# Side-chain replacements in a minibinder against an NlpC/P60 protein

The target was an NlpC/P60 domain-containing protein from Desulfovibrionales. Its site combined strands, loops and helical segments, with hydrophobic side chains lying among charged ones. All structures and binding effects reported here came from computer modelling, not experiment.

Target sequence: MPDLALLHGSPIRLWARMGIFLGLLMLGFGCGTKTVIQSVPTAPPPRQDKASPSVSEMLLAQYQVWKGVPHRLGGSDRKGVDCSGLMQAVFRDAFQLNLPRTSIEQSRLGRGVDAGEMRPGDLLYFLDKGSDHVGVLVTGRQFLHASASAGVILSDFDSYWAPRLLRVRRILDAGT

Starting binder, 68 residues: MTEEERIKKFEELYEELKDFFKDNGWDYESRKEFWKNMPDGEFDESTEKFLKLYKEDKEEWKERKAKQ

Predicted complex (target, then binder):
Amino acid sequence: MPDLALLHGSPIRLWARMGIFLGLLMLGFGCGTKTVIQSVPTAPPPRQDKASPSVSEMLLAQYQVWKGVPHRLGGSDRKGVDCSGLMQAVFRDAFQLNLPRTSIEQSRLGRGVDAGEMRPGDLLYFLDKGSDHVGVLVTGRQFLHASASAGVILSDFDSYWAPRLLRVRRILDAGT
Amino acid sequence: MTEEERIKKFEELYEELKDFFKDNGWDYESRKEFWKNMPDGEFDESTEKFLKLYKEDKEEWKERKAKQ
Repeated sequence: MPDLALLHGSPIRLWARMGIFLGLLMLGFGCGTKTVIQSVPTAPPPRQDKASPSVSEMLLAQYQVWKGVPHRLGGSDRKGVDCSGLMQAVFRDAFQLNLPRTSIEQSRLGRGVDAGEMRPGDLLYFLDKGSDHVGVLVTGRQFLHASASAGVILSDFDSYWAPRLLRVRRILDAGT
Repeated sequence: MTEEERIKKFEELYEELKDFFKDNGWDYESRKEFWKNMPDGEFDESTEKFLKLYKEDKEEWKERKAKQ
């Protein structure tokens, strides 16, 4: 409301100014007089790179939040998380989707997708060393998961993981 | 179990599942090498779980094939 950041025309300001304003003016190099009125101009043209993030970008952001968290069977927080608990947190936080607790229940969600057609956001269900395991594709070649030995990491879909893949489930189809 | 016995078990499993493998983009030689080199205990557990999941998935997979 004050136009000059410090109006000097009102009678009230006369007696209130005598000690305080002198101190503020001495401190206010450019601050107190920049005046909000001169900064009323319309916002500069938008300079944003994108209007909204892609599925890959949202999942990479989730990796940054969770990376380095150790694996813990039954875990669901940053002290420790298991494979399906990480998927619950990632899908809840990135996509506002509540996944069931276990990897096998997660492997039944959405619709089946041929492995040659998988895309970022698809759930990848594996059998690794006799145990079920789940992750989410982040790029065309990397997936996010909670590794039993390494905690939350991005792994390449390479010659180790590719033959262990048993299901690809697409949850982020129409409307999500 | 010998490498030869492991390969034979893989060939029997692959023959039952070959069309499912093809539709999932799995190369036969890659799968053969994977199971050939797997430790014995892991091979048996993986084989049993693989067969169970195939039985759960085969009707949905057949339906997906029919739409293509």

The binder engaged mainly through its third helix. There, K49, F50 and L53 covered a patch formed by target Y125, L127 and L166, while E56, D57 and E60 faced target R108, R167 and R169. Binder R31 and F34, on the second helix, rested against target P163.

## 1. Positions 56 and 60

For the variant with E to Y at position 56 and E to D at position 60, predicted affinity declined sharply from the starting level. Binder E56 had formed salt bridges with target R108 and R167, while E60 had paired with R169 and hydrogen-bonded to the G112 backbone. The variant could not be placed reliably. Tyrosine lacks the charge and aspartate has less reach, so either could have been responsible.

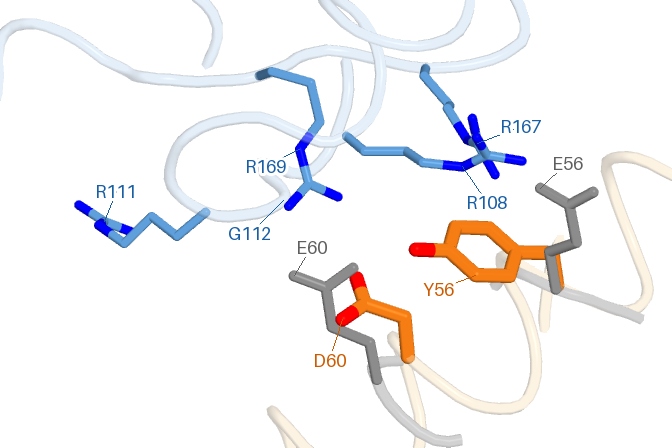
E to Y at position 56 and E to D at position 60, overlaid on the earlier pose near target R108, R167 and R169, with old side chains gray, new ones orange and target residues blue. These views use one predicted model apiece and draw its polar contacts as dashes; only those that persist from model to model count as bonds in the text.

## 2. Positions 45 and 46

With E to K at position 45 and S to M at position 46, predicted binding improved. Binder S46 had only grazed target L127 and G130, whereas methionine lay against L127 and R164. Position 45 remained peripheral. Elsewhere, binder K49 gained contact with target L166, although E42 lost its hydrogen bond to the K129 backbone and K52 approached the like-charged R108. Better hydrophobic coverage was a plausible cause, but neither replacement was tested alone. Both were carried forward.

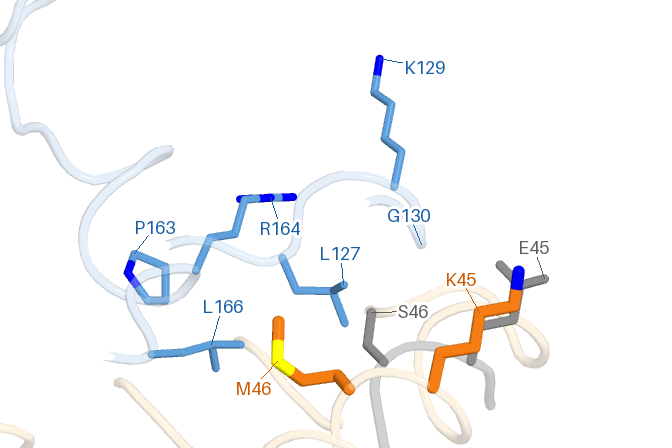
S to M at position 46 and E to K at position 45, near target L127, G130 and R164.

## 3. Position 53

Once L to V at position 53 was introduced, the modelled interaction strengthened. Valine kept leucine's contacts with target L166 and R167 but no longer reached Y125. The smaller side chain may have let the helix settle more comfortably, although the contacts alone did not explain the gain. V53 was retained.

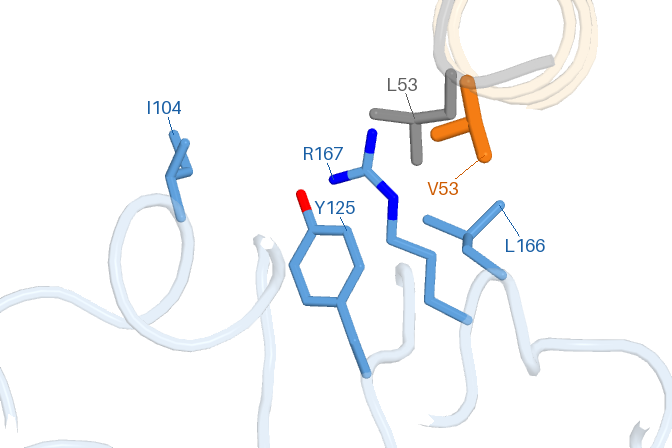
L to V at position 53, beside target Y125, L166 and R167.

## 4. Positions 24 and 56

Here N to K at position 24 and E to L at position 56 were examined. Predicted binding was greatly diminished, and no dependable pose emerged. Binder N24 had rested on target A115 and hydrogen-bonded to its backbone. Leucine, like tyrosine earlier, could not replace the salt bridges of E56, which suggested a need for negative charge, though K24 may also have contributed.

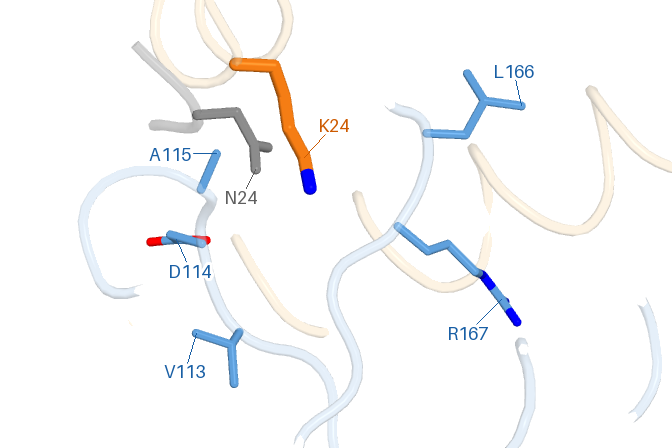
N to K at position 24, near target D114 and A115.

## 5. Positions 26 and 42

The binder bearing W to Y at position 26 and E to K at position 42 was predicted to fall far below the best design so far. Tyrosine preserved the contact with target L165 and added a hydrogen bond to its backbone, but K42 largely withdrew from target K129, perhaps through charge repulsion. Binder N24 and K49 lost their hydrogen bonds to A115 and Y125, respectively, and D23 approached the like-charged target D114.

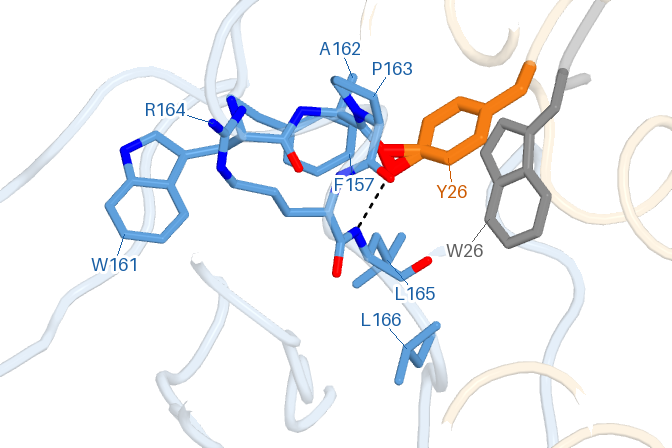
W to Y at position 26, beside target P163 and L165.

## 6. Position 42

For the variant with E to R at position 42 alone, computed affinity dropped steeply. Arginine still lay against target K129, while binder N24 again lost its hydrogen bond to A115. Together with the lysine result, this suggested that positive charge was poorly suited to a position facing K129.

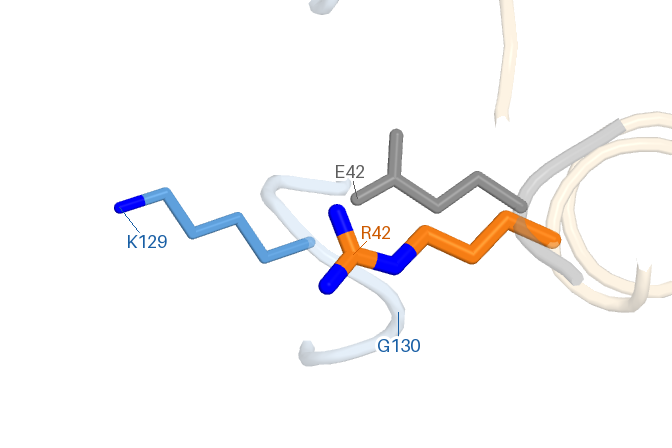
E to R at position 42, near target K129 and G130.

## 7. Positions 31 and 60

With R to T at position 31 and E to H at position 60, predicted binding weakened greatly, and the binder's placement became uncertain. Binder R31 had hydrogen-bonded to the backbone of target A162 and P163, which threonine was probably too short to reach. Histidine, being mostly neutral, was unlikely to reproduce the pairing of E60 with target R169. The two effects could not be separated.

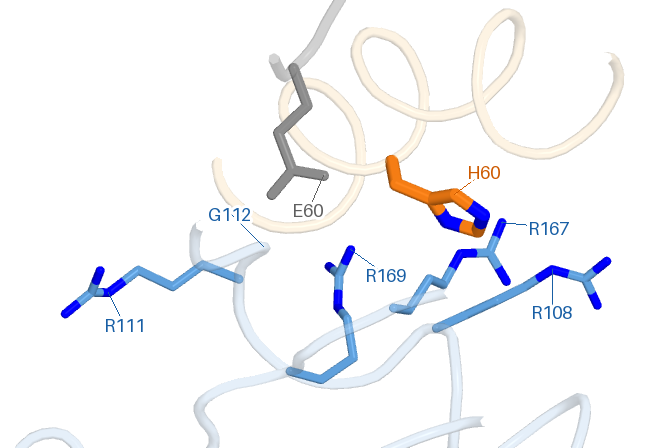
E to H at position 60, overlaid on the earlier pose near target G112 and R169.

## 8. Position 60

Once E to M at position 60 was introduced, the modelled interaction weakened severely, leaving no trustworthy pose. Methionine offers similar length but no carboxylate for target R169 or the G112 backbone. This single replacement implicated glutamate's polar end, and the earlier aspartate variant hinted that reach mattered too.

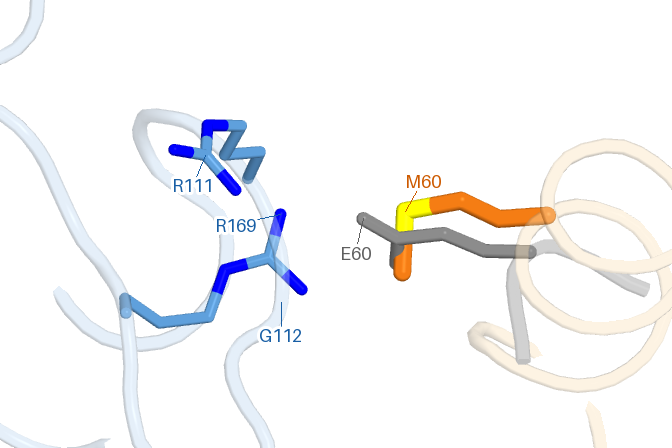
E to M at position 60, near target G112 and R169.

## 9. Positions 49 and 64

Here K to R at position 49 and R to T at position 64 were examined. Predicted binding was much reduced. R49 kept lysine's contact with target L127 and salt bridge to D132, but lost the hydrogen bond to Y125 and contact with L166. Binder R64 had engaged target G112 and V113 and paired with D114, whereas threonine made no lasting contact. The pose shifted, possibly because both anchors were disturbed.

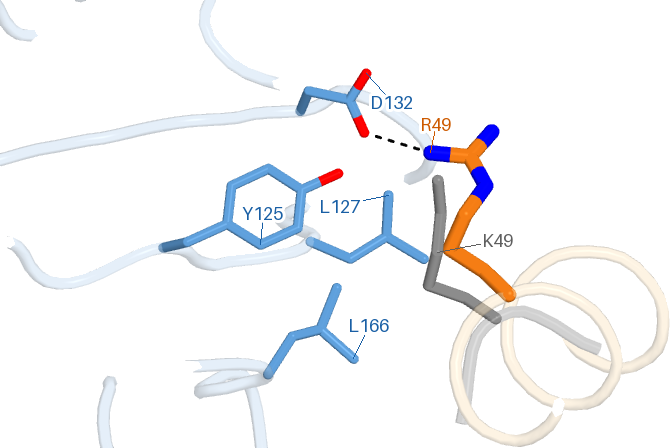
K to R at position 49, among target Y125, L127, D132 and L166.

## 10. Positions 50 and 57

The binder bearing F to M at position 50 and D to N at position 57 was predicted to perform far worse than the best design so far. Binder F50 had covered target L166, and D57 had formed a salt bridge with R167. An aromatic ring and a charge were removed together, and no reliable pose showed which mattered more.

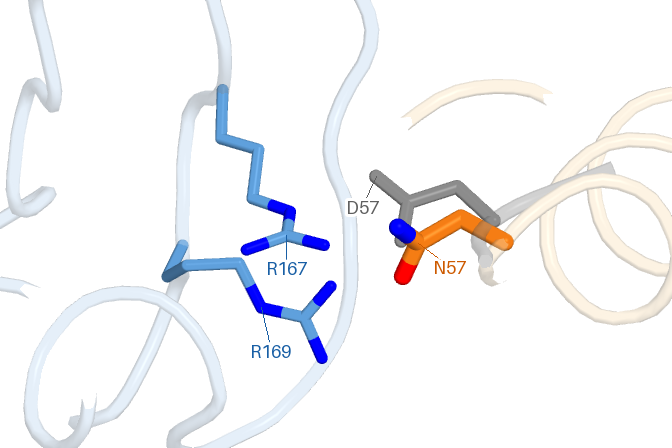
D to N at position 57, overlaid on the earlier pose near target R167 and R169.

## 11. Position 65

For the variant with K to Q at position 65, predicted affinity fell heavily, and the binding mode was unresolved. Binder K65 had formed a salt bridge with target D114. Neutral glutamine cannot do so, which suggested that this charge helped secure the end of the helix.

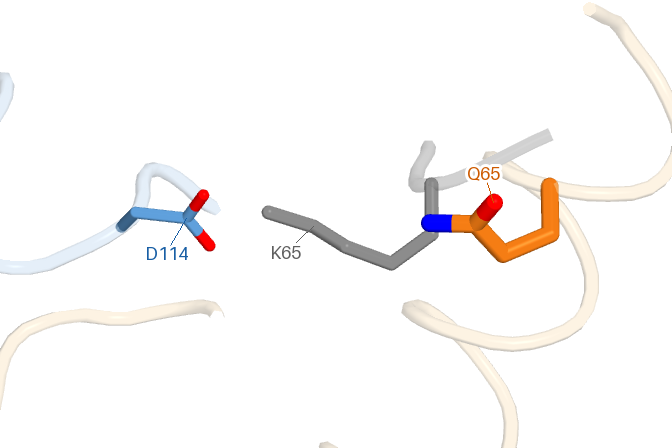
K to Q at position 65, overlaid on the earlier pose near target D114.

## 12. Positions 23 and 38

With D to S at position 23 and M to L at position 38, modelled binding improved. Serine, like aspartate, only brushed target D114, but may have relieved repulsion between the acids. Leucine made light contact with target R164, where methionine had made no consistent contact. These small changes did not establish which replacement helped, and both were kept.

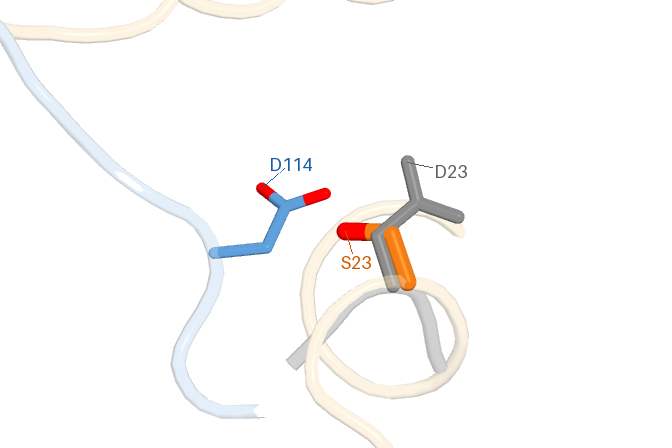
D to S at position 23, near target D114.

## 13. Positions 27 and 57

Once D to K at position 27 and D to N at position 57 were introduced, the predicted interaction weakened greatly, with no credible pose. Binder D27 had no persistent target contact, so losing the salt bridge from D57 to target R167 was the more direct explanation. An indirect effect of reversing the loop's charge remained possible.

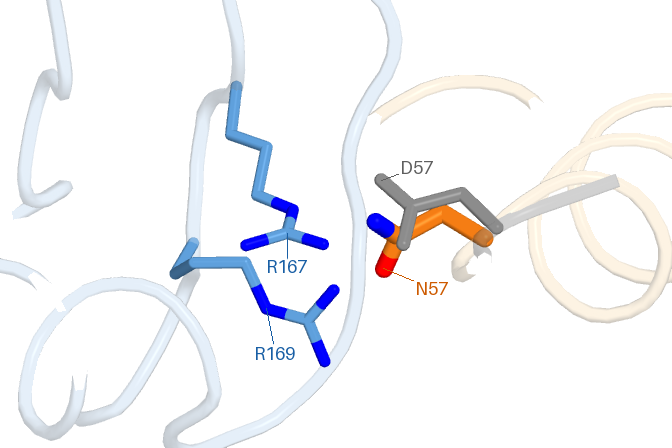
D to N at position 57, overlaid on the earlier pose beside target R167 and R169.

## 14. Positions 50 and 57

Here F to M at position 50 and D to N at position 57 were examined again, now alongside S23 and L38. Predicted binding was strongly diminished. Methionine still touched target L166, but N57 offered R167 a hydrogen bond in place of a salt bridge. Binder K49 lost its bond to Y125, and R64 its packing against G112 and V113. Every N57 variant thus fared poorly, although none isolated that replacement.

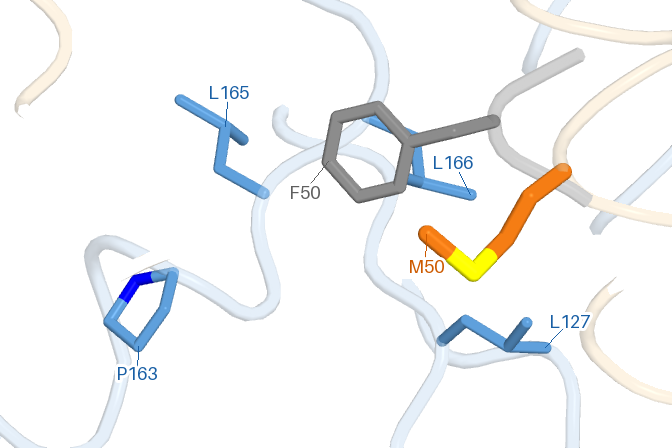
F to M at position 50, near target L127 and L166.

## 15. Positions 31 and 53

The binder bearing R to W at position 31 and V to W at position 53 trailed the best design so far by a wide predicted margin and could not be positioned with confidence. Binder R31 had lain against target P163, and V53 against L166 and R167. Crowding at position 53 would fit the earlier preference for valine over leucine, but W31 may have shared the responsibility.

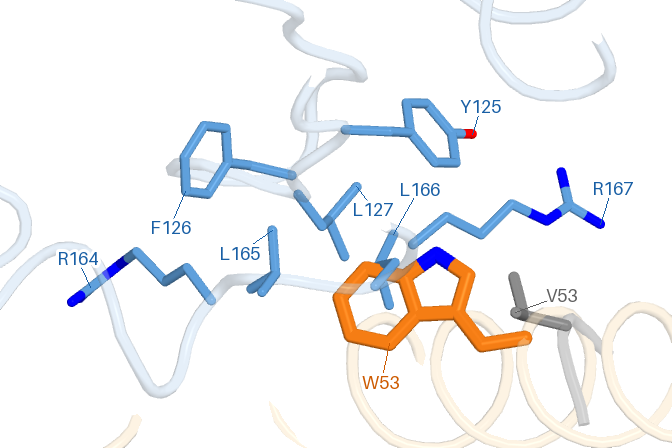
V to W at position 53, overlaid on the earlier pose near target Y125, L166 and R167.

## The final design and the target's preferences

Variant 12 was the best overall, carrying S23, L38, K45, M46 and V53. Its interface was modelled with confidence, and its predicted binding far exceeded that of the starting design.

Final sequence: MTEEERIKKFEELYEELKDFFKSNGWDYESRKEFWKNLPDGEFDKMTEKFLKVYKEDKEEWKERKAKQ

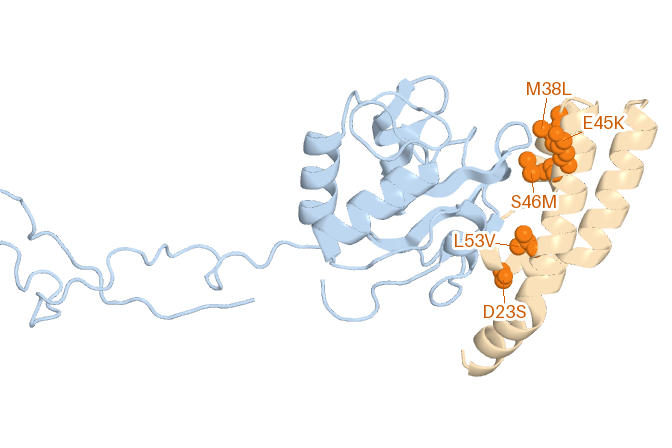
The final complex, with the target pale blue, the binder pale orange and side chains that differ from the start as orange spheres.

The predictions favored a hydrophobic center on the binder's third helix, with M46 against target L127, F50 against L166 and a compact valine at position 53. Around it, they favored matched charges: binder E56, D57 and E60 facing target R108, R167 and R169, K49 facing D132, and R64 and K65 facing D114. Binder N24 and W26 at target A115, and R31 and F34 at P163, completed the interface.

Single replacements gave the clearest support for V53, E60 and K65, and for avoiding positive charge at position 42; the other preferences rested on paired replacements or contacts alone. Overall, the predictions argued against neutralizing the salt-bridging residues, adding bulk at position 53, or placing a basic side chain opposite target K129.